User: Here is the target, an S26 family signal peptidase from Bacteroidaceae, possibly just one domain of it: MRKIPNELFFSRVEAEIAGGRPVRFRLKGWSMFPLLRDGRDEVVLYPCTEDELQPMDVVLFRYNGRHVLHRIIRREGTRLYIRGDGSFVAREQCTVADVVGKVRFVIRPSGKVLSVSSRRWRLPGMLWNRMGIFRNPLLRILRCLAG

And here is the starting design, a 75-residue minibinder: QEYDDVHPLGFKGKGDEAWRKYQSMDPDSREGLRFAYEQSAEQLRIMVKNAEDDETRAEAEKYARKYEAKAAALQ

Backbone model:
Amino acid sequence: MRKIPNELFFSRVEAEIAGGRPVRFRLKGWSMFPLLRDGRDEVVLYPCTEDELQPMDVVLFRYNGRHVLHRIIRREGTRLYIRGDGSFVAREQCTVADVVGKVRFVIRPSGKVLSVSSRRWRLPGMLWNRMGIFRNPLLRILRCLAG
Amino acid sequence: QEYDDVHPLGFKGKGDEAWRKYQSMDPDSREGLRFAYEQSAEQLRIMVKNAEDDETRAEAEKYARKYEAKAAALQ
């Protein structure tokens, strides 16, 4: 099986999405922990129109010469405010034009599939992102227990 | 950090045969697009069987039908 650099990988993801084809890939990194687990969960990324982008969506977007998979926290017109679920302080801002695609499904190591439209996905995401001052202490604890 | 090369949805987890066939095709040709859509639909049907809940099952079914229709339109 061929291995390719991140930049080439994501340029090919962009090409497939532009051609109307969804892409399935394994998540790497801790920036969407705890809802998506490094090296275990896979996401299915779909083409989307700019009008489909809403708060709580998880998106692949271009940012500072790289590709990032994080959650839209707030939208104001064409401006998106974005944060990884596993980010303590870091935030991003981009425009709807910077978005490559939107996650529609998560596939667990067991093979079980979960749609992002399901309450089983949406409710934990809303809870996590509405914890206020308790989020970062809990994230620190969960990171310690996971690793 | 490195990834395996990108596969359209329908080729992930398959043996080398379907992937090699797709790699021998022009991905922008009618036949290449049709084959990719057919494989995506088949993968989505597997996802229907493995759905955690009814909302997921209905969504995966919707997308499976969409890609089946896209493939049929390219015959």

Where do they meet?

Model: The binder's N-terminal loop runs past the target's Lys3, Phe9 and Arg12 to Pro22. Its second and third helices, with the loop between them, meet the target's Tyr46, Arg104, Phe105 and the stretch from Lys112 to Arg120.

All structures and outcomes here are computed, not measured, and reflect how a prediction model rates each variant's interface. Each variant is compared with the reference, the best design so far.

User: What do V6I and E59D do to the starting design?

Model: Predicted binding is unchanged, so the reference stays. Ile6 keeps valine's hydrophobic contacts with the target's Phe9, Val13 and Val23 but leaves Arg12. On helix 3, Asp59 adds a salt bridge to target Arg104 and a hydrogen bond to Ser115, while binder Glu2 loses its hydrogen bond to target Lys28. These effects may cancel.

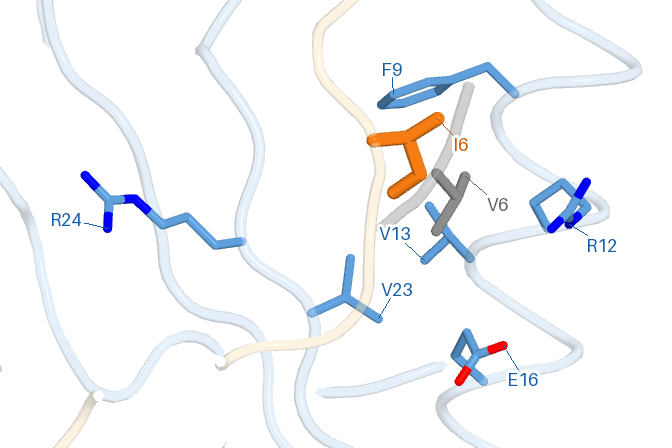
V6I beside the target's Phe9, Val13 and Val23, with the old side chain gray, the new one orange and target residues blue. In every panel, a dashed line is a polar contact in that particular model; only those that persist from model to model count as bonds in the text.

User: What about Y3A, P27I and Y63M?

Model: The variant scores about level with the reference and is not kept. Ala3 gives up tyrosine's contacts with the target's Ile4, Phe9 and Phe10. Ile27, like proline, only grazes target Arg21, and Met63 still touches target Tyr46 and Phe105 but cannot hydrogen-bond to Arg104. The pose shifts and binder Glu59 pairs with that arginine, perhaps compensating.

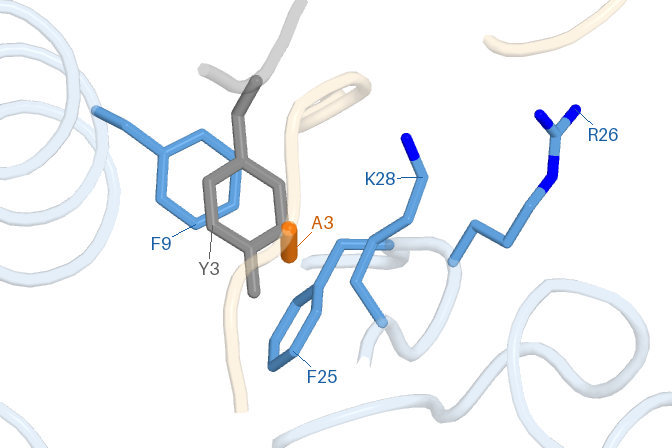
Y3A near the target's Phe9 and Lys28, with the old binder laid onto the new pose.

User: And E2D, N50D and Y63N?

Model: Predicted binding is improved, and this becomes the reference. Asp2 and Asp50 keep their predecessors' backbone hydrogen bonds, to the target's Lys28 and Val113 respectively. The smaller Asn63 still lies against target Tyr46 and Phe105, but hydrogen-bonds to Tyr46 instead of Arg104. Binder Leu33 also gains contact with target Arg21. Added negative charge may suit this basic surface, though no single change can be credited.

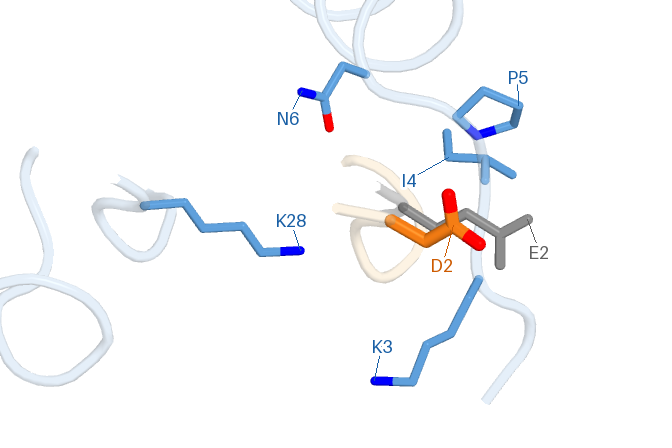
E2D beside the target's Lys3, Ile4 and Lys28.

User: What happens with D2E and L9D?

Model: Predicted affinity is lower. Glu2 only brushes the target, and Asp9 loses leucine's backbone hydrogen bond to target Pro22 and its contact with Val44. Glu2 held its place in the starting design, so a charge on this hydrophobic patch is the likelier problem.

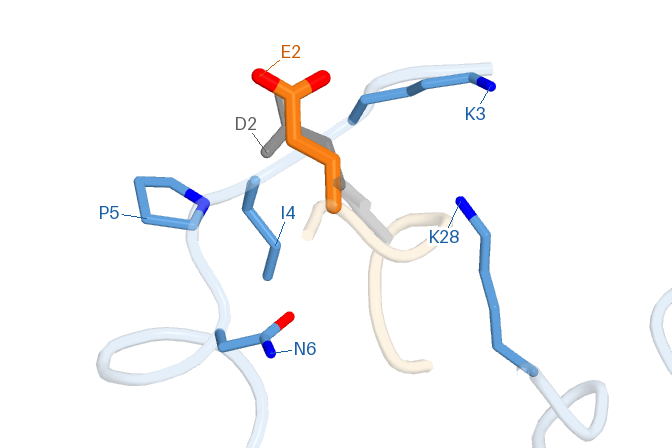
D2E near the target's Lys3, Asn6 and Lys28.

User: How do Y22N and A51F fare?

Model: They bring a large predicted loss, and the model cannot place the binder reliably. In the reference, Tyr22 on helix 1 hydrogen-bonds to the target's Glu16 and Arg21, while Ala51 skims target Val113. Asparagine may be too short, or phenylalanine too bulky for its loop.

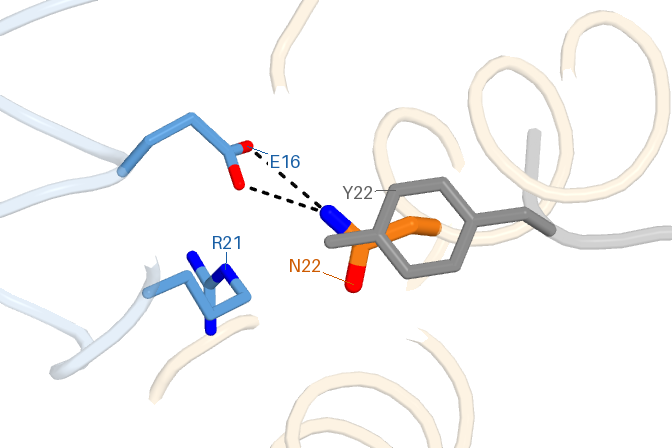
Y22N with the target's Glu16 and Arg21.

User: What about D4F, Y37T and D53N?

Model: This is a far poorer predicted binder, with no dependable placement. The changes remove Asp4's salt bridge to target Lys3, the helix 2 tyrosine that hydrogen-bonds to target Gly20, and the charge pairing Asp53 with target Arg120. Their effects cannot be separated.

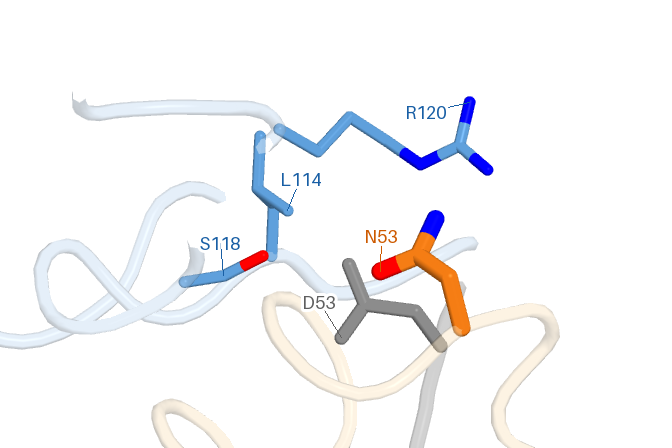
D53N near the target's Ser118 and Arg120, with the variant laid onto the earlier design's pose.

User: And E59M, A60H and N63G on helix 3?

Model: Predicted binding is sharply reduced, and the binder's position is uncertain. All three original residues touch the target's Phe105. Methionine cannot replace Glu59's salt bridge to target Arg104, histidine may crowd the space alanine fits, and glycine removes Asn63's side chain while possibly loosening the helix.

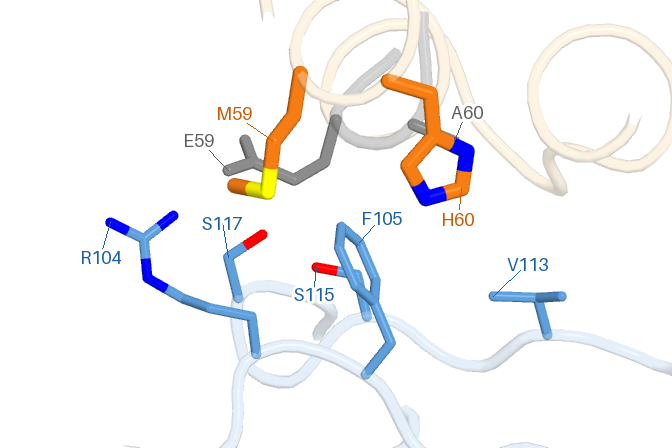
E59M and A60H near the target's Arg104 and Phe105.

User: What comes of D4E, Y22M and A51V?

Model: The variant scores far below the reference. Glu4 still touches target Met1 but loses the salt bridge to Lys3, and Val51 remains peripheral. Met22 cannot make tyrosine's hydrogen bonds, and the binder's Pro27, Asp28 and Leu33 all release target Arg21. Tyr22 may help organize those contacts.

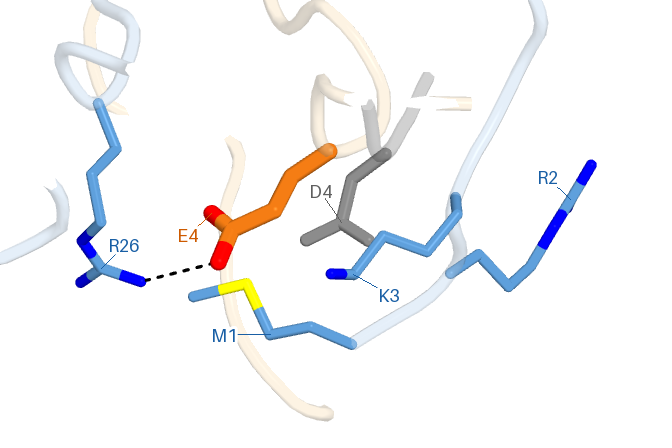
D4E near the target's Met1 and Lys3.

User: What do D4P and E59D do?

Model: They give a predicted gain, and both carry forward into the new reference. Pro4 keeps contact with target Met1 without the Lys3 salt bridge, which therefore seems dispensable; proline may stiffen the loop. Asp59 retains the salt bridge to target Arg104, and its shorter side chain adds a hydrogen bond to Ser115. E59D made no net difference alongside V6I, so the gain may depend on Pro4 or the earlier changes.

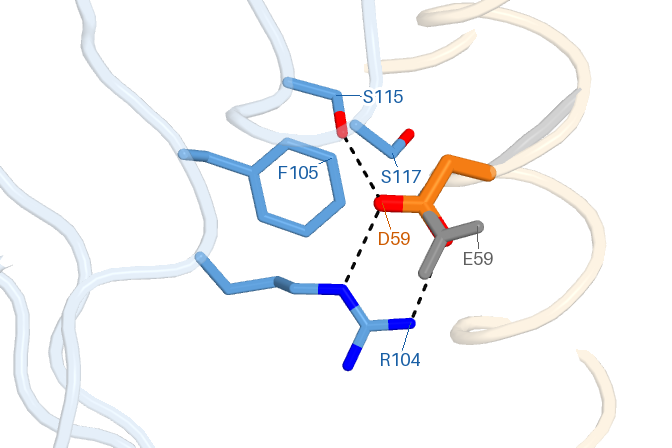
E59D with the target's Arg104, Phe105 and Ser115.

User: How about P8N and D53Q?

Model: Predicted affinity is much lower. Asn8 adds a hydrogen bond to target Glu16 but gives up proline's rigidity. Neutral Gln53 still hydrogen-bonds to target Ser118 yet loses the Arg120 salt bridge, and neighboring binder Glu52 loses its backbone bond to target Val113. Asp53 may anchor this loop.

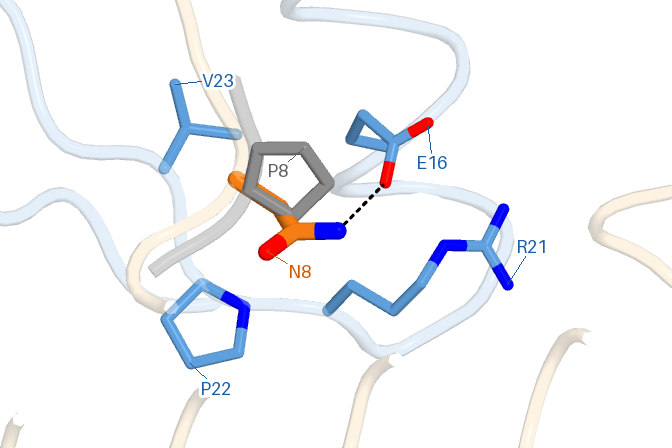
P8N beside the target's Glu16.

User: And D2E, H7S and D59E?

Model: Predicted binding is reduced. Glu2 keeps the backbone bond to target Lys28, and Ser7, like histidine, hardly meets target Val23 and Arg24. The clearest difference is that Glu59 bonds to neither target Arg104 nor Ser115, suggesting that aspartate's length fits better.

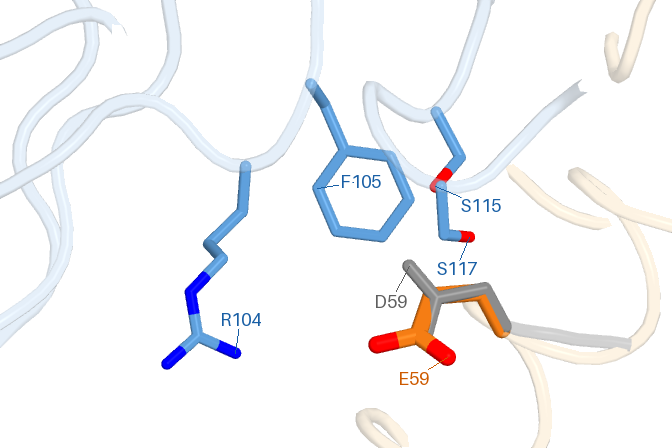
D59E near the target's Arg104 and Ser115.

User: What happens with D2V and E55N?

Model: The result is a poorer predicted binder. Val2 still touches target Lys3 but loses the backbone bond to Lys28. At the start of helix 3, Asn55 trades glutamate's salt bridge and hydrogen bond with target Arg119 for hydrogen bonds to Ser117 and Ser118. Both changes remove an acid near basic target residues, which may explain the loss.

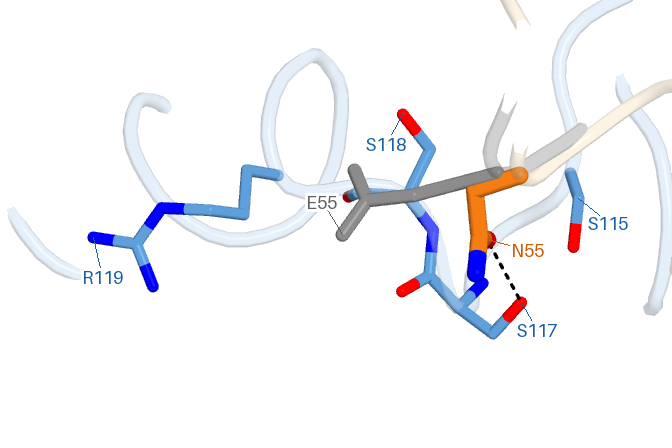
E55N with the target's Ser117, Ser118 and Arg119.

User: What about D50G and D53E?

Model: This variant scores below the reference. Gly50 preserves the backbone bond to target Val113, though glycine may destabilize the end of helix 2. Glu53 keeps aspartate's charge and its hydrogen bond to target Ser118 but loses the Arg120 salt bridge, so length seems to matter as well as charge.

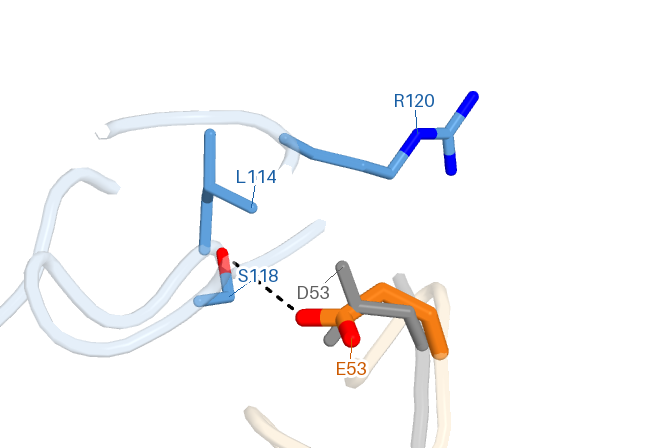
D53E with the target's Ser118 and Arg120.

User: How do L9P and D59E fare?

Model: Predicted binding is greatly reduced. Pro9 has no backbone NH to donate, and it loses leucine's hydrogen bond to target Pro22 along with the contacts to Arg24 and Val44. Glu59 keeps the salt bridge to target Arg104 this time but misses Ser115. The binder's Pro27 and Asp28 also let go of target Arg21.

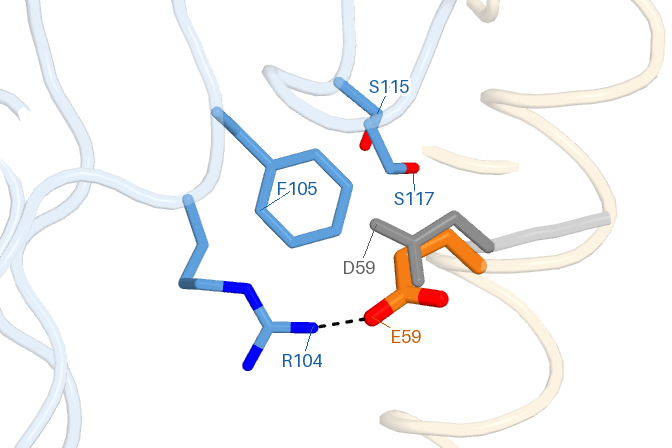
D59E beside the target's Arg104, Phe105 and Ser115.

User: And S40E with N63S?

Model: The predicted loss is large. Ser63 hydrogen-bonds to target Tyr46 but lacks asparagine's close fit against that ring and Phe105. Glu40 on helix 2 only skirts target Arg21 and Pro22, while the binder's Pro27, Asp28 and Leu33 lose Arg21. The longer acid may disturb that region.

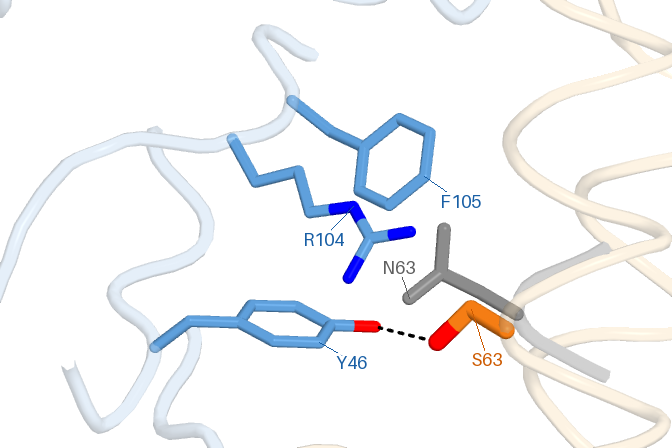
N63S near the target's Tyr46 and Phe105.

User: What do L9I and K14N do?

Model: Predicted affinity is lower. Ile9 keeps leucine's contacts and adds target Val23, and binder position 14 has no lasting target contact either way. Binder Gln1 leaves target Lys28 and binder Asp28 loses its salt bridge to target Arg21, but the contacts at the changed positions do not explain the outcome.

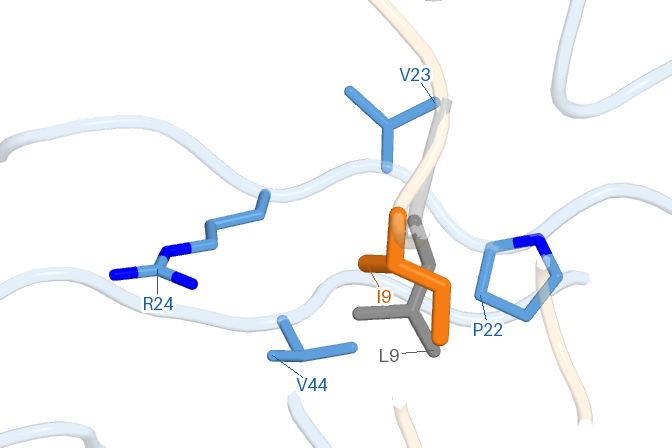
L9I among the target's Pro22, Val23, Arg24 and Val44.

User: What about Y3Q, L9W and D50I?

Model: The variant scores far below the reference. Gln3 retains only target Phe9 from tyrosine's contacts. Trp9, perhaps too large, leaves the target's Pro22 and Val44 and merely grazes Glu16. Ile50 keeps the backbone bond to target Val113 and adds side-chain contact there, so the damage more likely lies in the N-terminal loop.

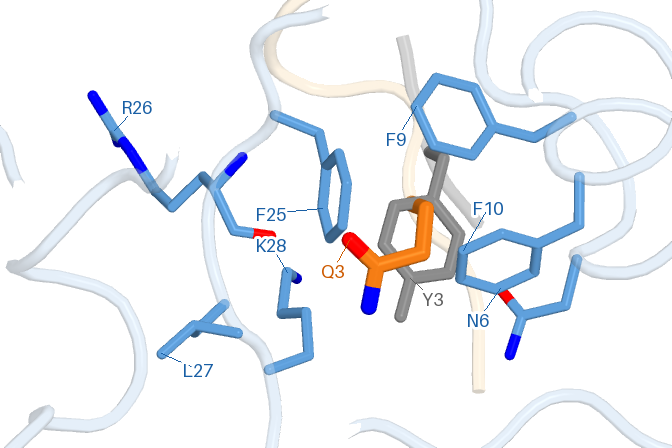
Y3Q near the target's Phe9, Phe10 and Lys28.

User: And Y3E, L9Q and L33N?

Model: Predicted binding is reduced. Glu3 loses tyrosine's hold on the target's aromatic patch, and binder Gln1 and Asp2 lose their contacts too. Gln9 keeps the backbone bond to target Pro22 and adds a hydrogen bond to Tyr46, but leaves Arg24. Asn33 drops leucine's contact with target Arg21. The new polar bonding apparently does not repay the lost packing.

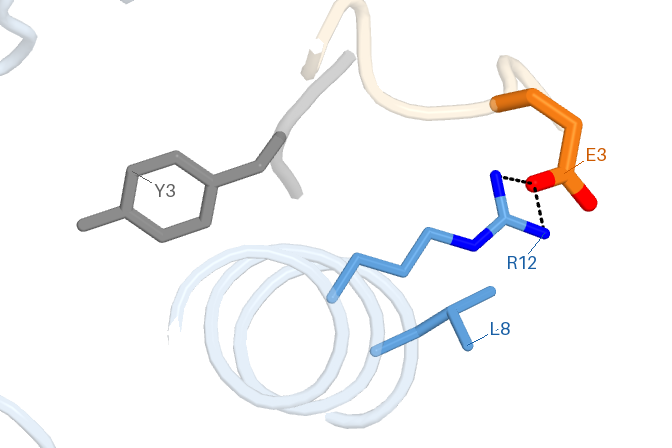
Y3E near the target's Leu8 and Arg12, with the old binder laid onto the new pose.

User: Which design is best overall?

Model: The reference carrying E2D, D4P, N50D, E59D and Y63N. It is a far better predicted binder than the start, and its interface is modelled with confidence: QDYPDVHPLGFKGKGDEAWRKYQSMDPDSREGLRFAYEQSAEQLRIMVKDAEDDETRADAEKNARKYEAKAAALQ

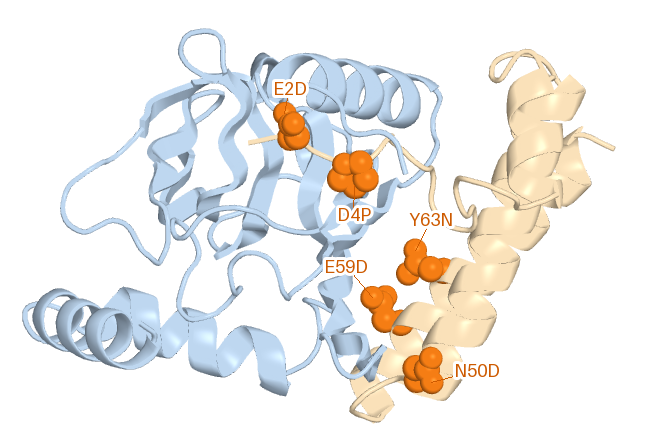
The final complex, with the target pale blue, the binder pale orange and side chains that differ from the start as orange spheres.

User: What does this target want from a binder?

Model: The predictions favor well-placed acids along its basic surface: binder Asp53 for target Arg120, Glu55 for Arg119, and Asp59 for Arg104 and Ser115. Binder positions 50 and 52 make backbone bonds to target Val113. Around target Phe105, the favored binder has nonpolar Met47, small Ala60, and Asn63, which both fits closely and hydrogen-bonds to target Tyr46.

In the binder's N-terminal loop, the predictions favor Asp2, Pro4 and especially Leu9, whose backbone pairs with target Pro22 while its side chain covers Val44. Binder Tyr3 and Val6 cover target Phe9, although one shifted pose tolerates alanine at position 3. The binder's Tyr22, Pro27, Asp28 and Leu33 surround target Arg21, and losing contacts there often accompanies lower predicted affinity.

Because every variant combines changes, the cautions are inferences. The predictions argue against neutralizing or lengthening the binder's Asp53, lengthening Asp59, shrinking Asn63 to serine or glycine, and replacing Tyr22 or Leu9, the latter above all with a charge, a proline or a bulky ring.